Mutating a minibinder against a staphylococcal TIGR01741 family protein

The target was a TIGR01741 family protein from Staphylococcus.

Target sequence: MTFEEKLSQMYNKIASEISGMIPVEWEQVFTIAYVTDQAGEVIFNYTKPGSDELNYYSDIPKDCNVSKDIFKNSWYKVYRMFEELRETFKEEELEPWTSCEFDFTRDGKLNVSFDYIDWVNSEFG

Starting binder sequence: MSEPSREERKARHNFMARLMVLVERMARGDFDEDEFERAAVEIAGEDDAEGFIFSVLDAYRRRNQ

Folding the sequences together gives this model.
Amino acid sequence: MTFEEKLSQMYNKIASEISGMIPVEWEQVFTIAYVTDQAGEVIFNYTKPGSDELNYYSDIPKDCNVSKDIFKNSWYKVYRMFEELRETFKEEELEPWTSCEFDFTRDGKLNVSFDYIDWVNSEFG
Amino acid sequence: MSEPSREERKARHNFMARLMVLVERMARGDFDEDEFERAAVEIAGEDDAEGFIFSVLDAYRRRNQ
């Protein structure tokens, strides 16, 4: 399996898992994942059909009456998938990214981009 | 496709940078877990800090097994 084919499979799994965390109709999902060897974070927002309003992922348990424990477990699984994605870069001897923007639509469009920010020494203007 | 503003994206990167400083301090032994968690919540708020805290503690536990 080529590196690109492996990435495509991993991307599909990640999108499937994130969309499974959204228990209402949605149209667009905007995700950013931060991953290092010691820590990480995954944030996503979604839109509802016909609206540009962003709905924040951490409001889902309250807004959609989802068990917080179930939501946390799904969140951790998504985070582990992003960790595994970063490990694939290391296995291919590529520089491991530190953030990943992972955006997708209900009709299957996907945009993925990586950044290599040194979080400890970074400067935001 | 519409995404949060450039300013919001910068703000997210900035809080992540501040959180990573806490990870270094915890590794040095400056904090116990409770102190680390409180500092992370102060920076990111409870909702965003929860996942970050989980990731840090999980990584720490995995390395110490």

All structures and binding outcomes here are computational predictions, not assay results.

The first mutant was M16S/F52Q/R63K. Met16, in the binder's first helix, lay against target Tyr34, Gly40 and Trp119. In its third helix, Phe52 touched target Ala39 and Arg63 hydrogen-bonded to the backbone of target Asp37. The combination was predicted to be deleterious, so the starting design remained the parent sequence. The mutant could not be placed reliably on the target. Replacing hydrophobic side chains with polar ones may have weakened the interface, but no single mutation could be blamed.

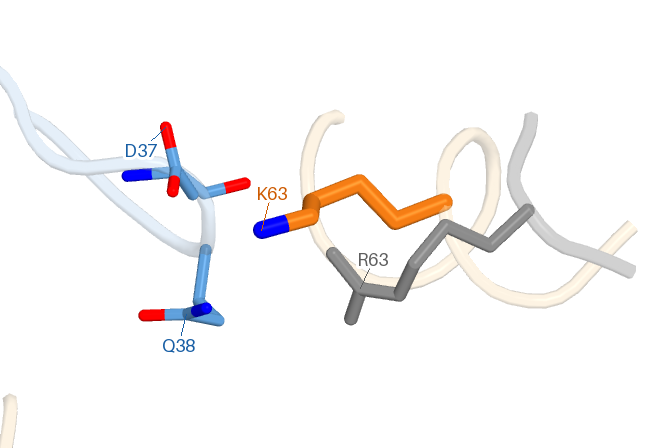
R63K near target Asp37 and Gln38, overlaid on the earlier pose, with the old side chain in gray, the new one in orange and target residues in blue. Dashes in these pictures mark polar contacts in a single prediction; the text counts only contacts that most of the models share.

S5L changed a serine near the start of the binder's first helix that had no consistent contact with the target. Predicted affinity rose, and this became the parent sequence. Leu5 reached target Phe30 and Leu54, probably burying a hydrophobic patch that serine was too small and polar to cover. Binder Arg9 also gained a hydrogen bond to the backbone of target Thr31, although binder Phe15 lost touch with target Ile43.

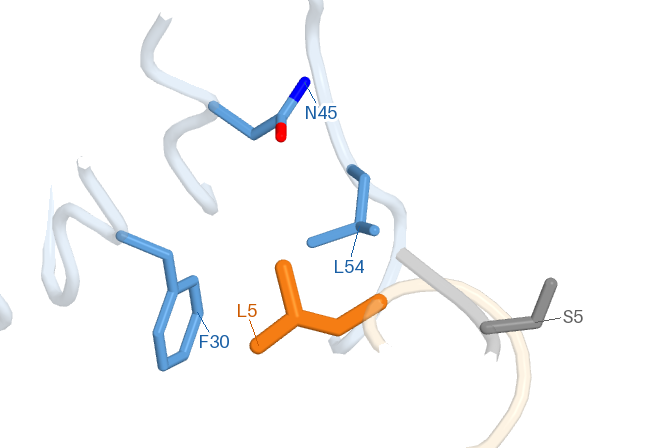
S5L with target Phe30, Asn45 and Leu54, with the earlier binder overlaid on the new pose.

Next came F54W in the third helix, where binder Phe54 rested on target Tyr76. It was predicted to be neutral and was not kept. Tryptophan retained Tyr76 and also reached target Lys72, so the site seemed to have room for a larger ring without rewarding it.

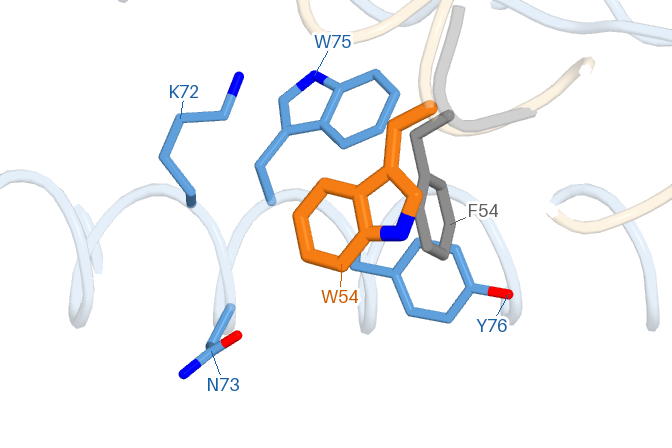
F54W with target Lys72, Asn73, Trp75 and Tyr76.

D47A/F52E/S55A also altered the third helix. Binder Asp47 had a salt bridge to target Lys68, and Phe52 touched target Ala39. Binder Ser55 sat against target Ala39, Gly40 and Tyr79, hydrogen-bonding to the Gly40 backbone. This mutant ranked far worse and was discarded. No dependable pose emerged. Removing the Asp47 charge and the Ser55 hydroxyl could each have hurt, as could placing a glutamate near target Glu41, but their effects could not be separated.

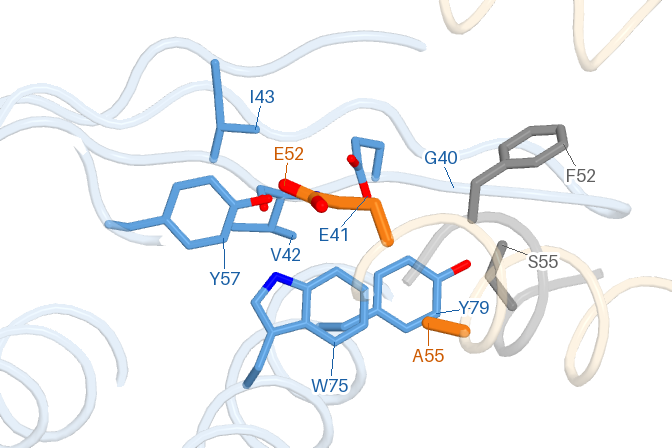
S55A and F52E overlaid on the earlier pose, with target Gly40, Glu41, Ile43, Tyr57, Trp75 and Tyr79.

M16F replaced the binder methionine lying against target Tyr34 and Trp119. Predicted affinity rose sharply, and the mutation joined S5L in the parent sequence. Phe16 kept those aromatic neighbors and added target Thr36, Gly40 and Glu41. A broad, rigid ring probably filled the space between them more completely than flexible methionine had.

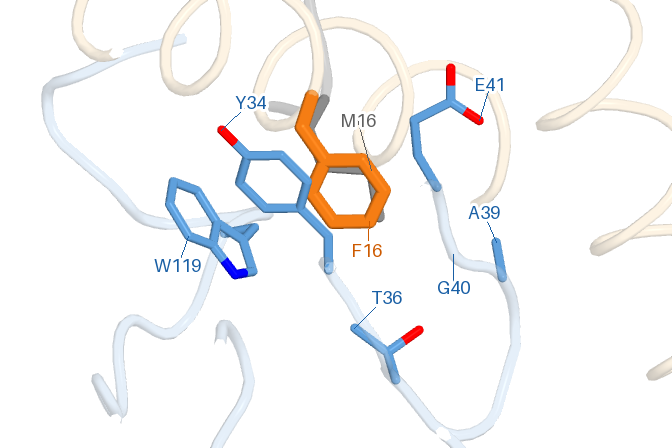
M16F with target Tyr34, Thr36, Ala39, Gly40, Glu41 and Trp119.

R62Y was at the far end of the third helix, where binder Arg62 formed a salt bridge with target Glu83 while lying near the like-charged target Arg80. The mutant ranked lower and was dropped. Tyrosine found no lasting partner, which suggested that the salt bridge was worth more than any relief from repulsion.

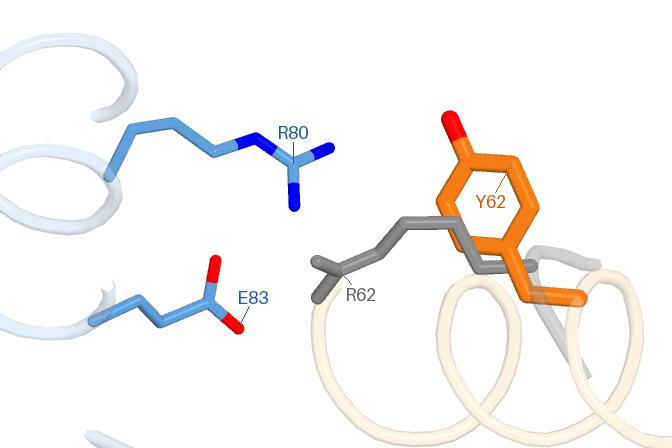
R62Y with target Arg80 and Glu83.

In the first helix, E8Q changed a binder glutamate that only grazed target Ile43, Asn45 and Tyr56. Predicted affinity was essentially unchanged, and the parent sequence stayed as it was. Gln8 hydrogen-bonded to Asn45 and settled against Tyr56, but binder Arg9 lost contact with target Ile32, and binder Arg12 lost a backbone hydrogen bond to target Tyr34. The gains and losses may have canceled.

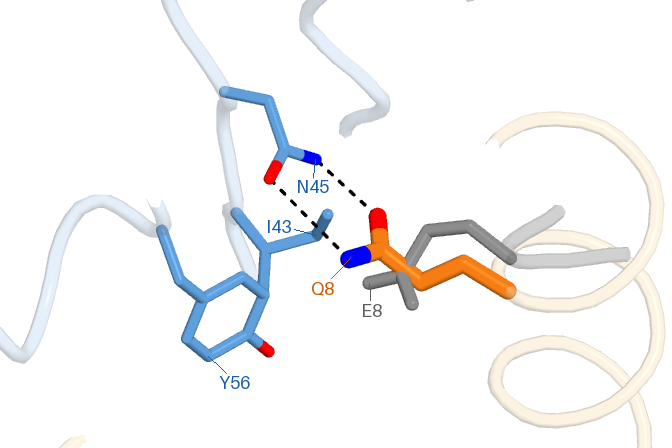
E8Q with target Ile43, Asn45 and Tyr56.

D48G removed a side chain early in the third helix. Binder Asp48 hydrogen-bonded to target Tyr56 and Tyr57, despite sitting close to the negative charge of target Glu41. The mutation was predicted to be deleterious and was not retained. Glycine merely brushed Glu41, and a new salt bridge from binder Arg12 to that residue apparently did not make up for the lost tyrosine bonds. Glycine may also have loosened the helix.

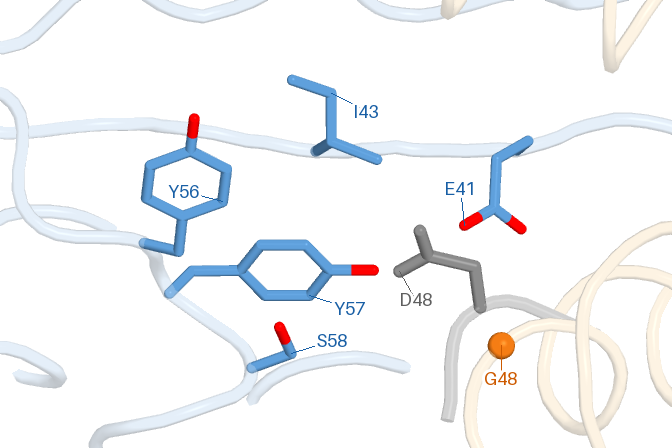
D48G with target Glu41, Ile43, Tyr56, Tyr57 and Ser58.

F16R exchanged the binder ring nestled among target Tyr34, Thr36, Gly40, Glu41 and Trp119. Predicted affinity fell steeply, so Phe16 stayed. The mutant had no trustworthy binding pose. Even with Glu41 nearby, burying a charge in this largely aromatic site was probably too costly.

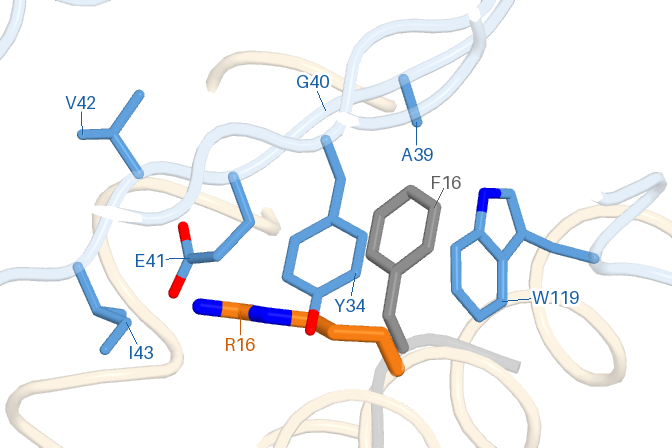
F16R overlaid on the earlier pose, with target Tyr34, Ala39, Gly40, Glu41, Ile43 and Trp119.

D48R reversed the charge of the binder aspartate that bonded to target Tyr56 and Tyr57 beside Glu41. It ranked far lower and was set aside. Arg48 still leaned on Tyr56, but it lost the hydrogen bonds and formed no salt bridge with Glu41. The tyrosine hydroxyls likely needed a short acceptor, which a long, donating arginine could not provide.

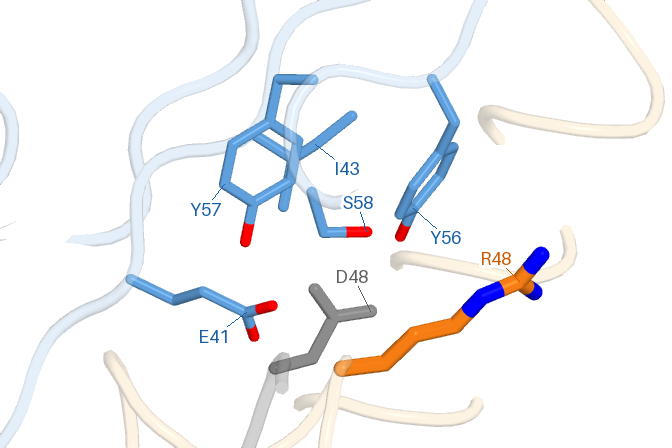
D48R with target Glu41, Ile43, Tyr56, Tyr57 and Ser58.

E8Q/F54L/S55T involved both contacting helices. Binder Glu8 skimmed target Ile43, Asn45 and Tyr56, Phe54 rested on target Tyr76, and Ser55 bonded to the target Gly40 backbone beside Ala39 and Tyr79. The combination was predicted to be beneficial and became the parent sequence. Gln8 again engaged Asn45 and Tyr56, and Leu54 kept Tyr76. Thr55 preserved the serine's contacts and also reached target Trp75, plausibly through its extra methyl group. Since E8Q alone had been neutral, the gain probably involved position 54 or 55, though neither of these mutations was tested separately.

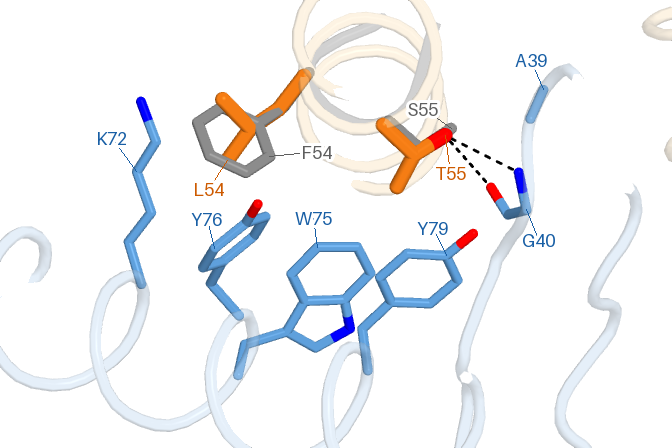
S55T and F54L with target Ala39, Gly40, Lys72, Trp75, Tyr76 and Tyr79.

L5N put an amide in place of the binder leucine covering target Phe30 and Leu54. It was predicted to be strongly deleterious, and leucine was retained. Asn5 made no persistent contact, binder Gln8 let go of target Asn45 and Tyr56, and binder Arg9 lost its bond to target Thr31. Asparagine is close to leucine in size, so hydrophobicity seemed to be what anchored this end of the helix.

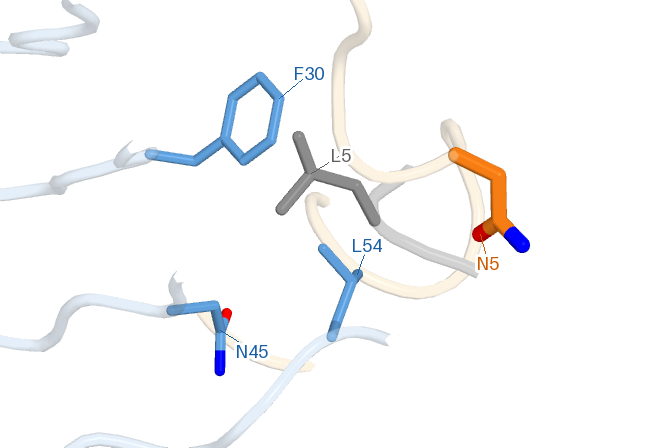
L5N with target Phe30, Asn45 and Leu54.

D48E added a methylene to the binder side chain that bonded to target Tyr56 and Tyr57. The mutant ranked worse and was not carried forward. Glu48 held on to Tyr56 but lost Tyr57 and remained near target Glu41, while binder Phe52 lost a backbone hydrogen bond to Glu41. Charge alone was apparently insufficient, with aspartate's shorter reach better matched to the tyrosine pair.

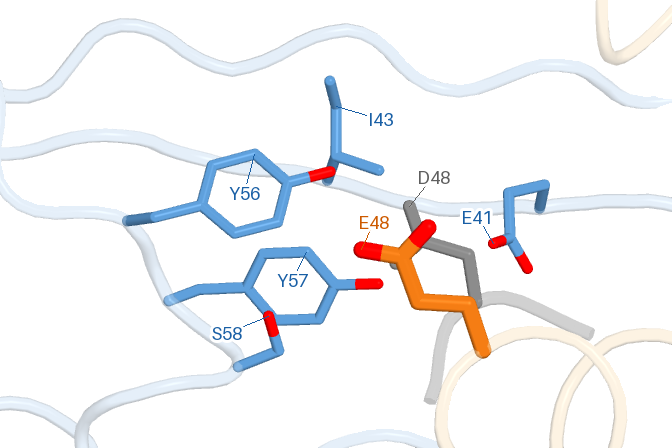
D48E with target Glu41, Ile43, Tyr56, Tyr57 and Ser58.

R12L/E24A/R62W replaced charged binder residues. In the first helix, Arg12 lay along target Tyr34 and Ile43 and hydrogen-bonded to Tyr56, while Glu24 hardly reached target Val120. Arg62 paired with target Glu83. Predicted affinity fell substantially, leaving the parent sequence unchanged. The binder shifted, with Leu12 against Ile43 and Tyr56, Ala24 against Val120, and Trp62 among target Trp75, Tyr76, Tyr79 and Arg80. The arginines' polar bonds disappeared, as did those from binder Gln8 to target Asn45 and binder Arg9 to target Thr31. The new hydrophobic contacts seemingly could not compensate, though the responsible mutation was unclear.

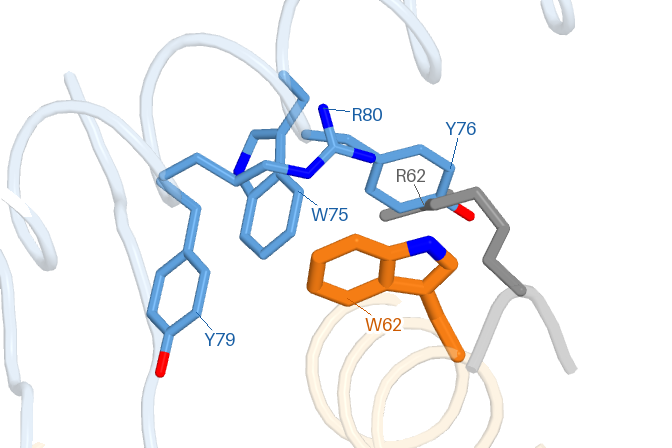
R62W with target Trp75, Tyr76, Tyr79 and Arg80, with the earlier binder overlaid on the new pose.

R9M changed the first-helix binder arginine that formed salt bridges with target Glu101 and Asp103 and bonded to the target Thr31 backbone. It ranked lower, so arginine stayed. Met9 touched target Ile32 and Glu101, but an uncharged chain could not reproduce the polar interactions, which probably explained the drop.

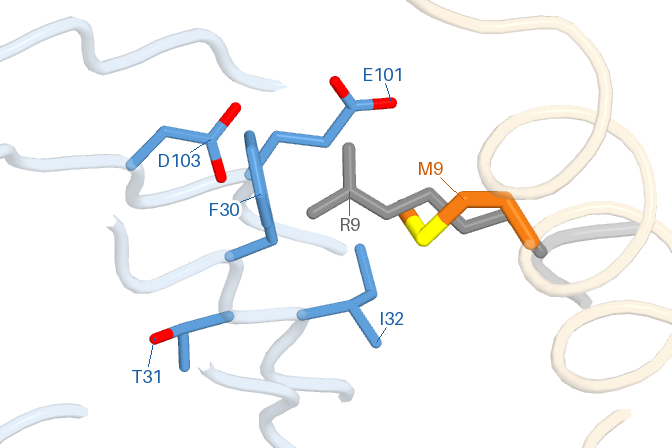
R9M with target Phe30, Thr31, Ile32, Glu101 and Asp103.

A17S added a hydroxyl to a first-helix binder alanine tucked against target Trp119 and Phe124. The ranking was about the same, and the mutation was not adopted. Ser17 hydrogen-bonded to target Ser122 and the Trp119 backbone but lost Phe124. The new bonds may only have repaid that loss and the cost of stripping water from the hydroxyl.

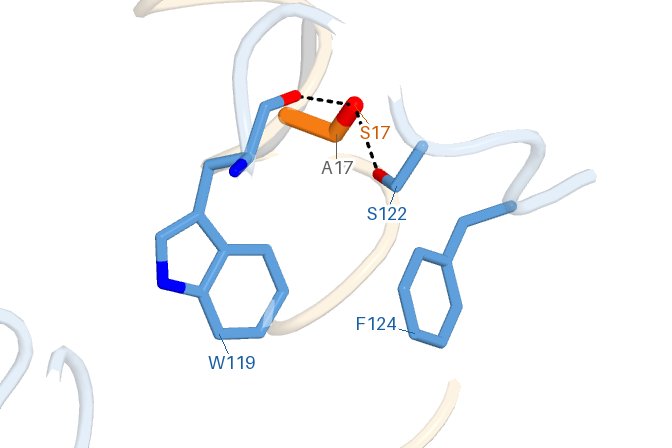
A17S with target Trp119, Ser122 and Phe124.

The best design overall carried S5L/E8Q/M16F/F54L/S55T. It ranked far higher than the starting binder, and its interface was predicted with confidence.

Final binder sequence: MSEPLREQRKARHNFFARLMVLVERMARGDFDEDEFERAAVEIAGEDDAEGFILTVLDAYRRRNQ

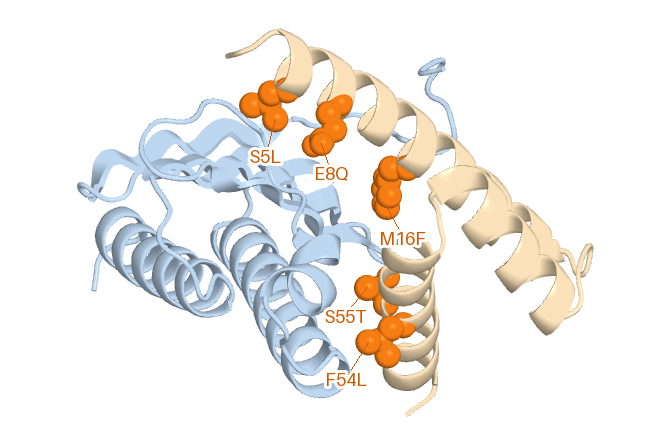
The final complex, with the target in pale blue, the binder in pale orange and side chains that differ from the start as orange spheres.

Overall, the predictions favored hydrophobic anchors on the binder's first helix: leucine at position 5 for target Phe30 and Leu54, and phenylalanine at 16 between target Tyr34 and Trp119. Around these, they favored well-matched charged residues, namely binder Arg9 for target Glu101 and Asp103, binder Asp48 for target Tyr56 and Tyr57, and binder Arg62 for target Glu83. A small hydroxyl side chain at binder position 55 appeared to suit the target Gly40 backbone, with threonine supported only in combination. Binder positions 8, 17 and 54 were more tolerant, and extra hydrogen bonds or bulk there brought no predicted gain on their own.

The predictions argued against polar or charged residues at the anchors, against removing, lengthening or reversing the charge of Asp48, and against trading the binder's salt-bridging arginines for hydrophobic side chains.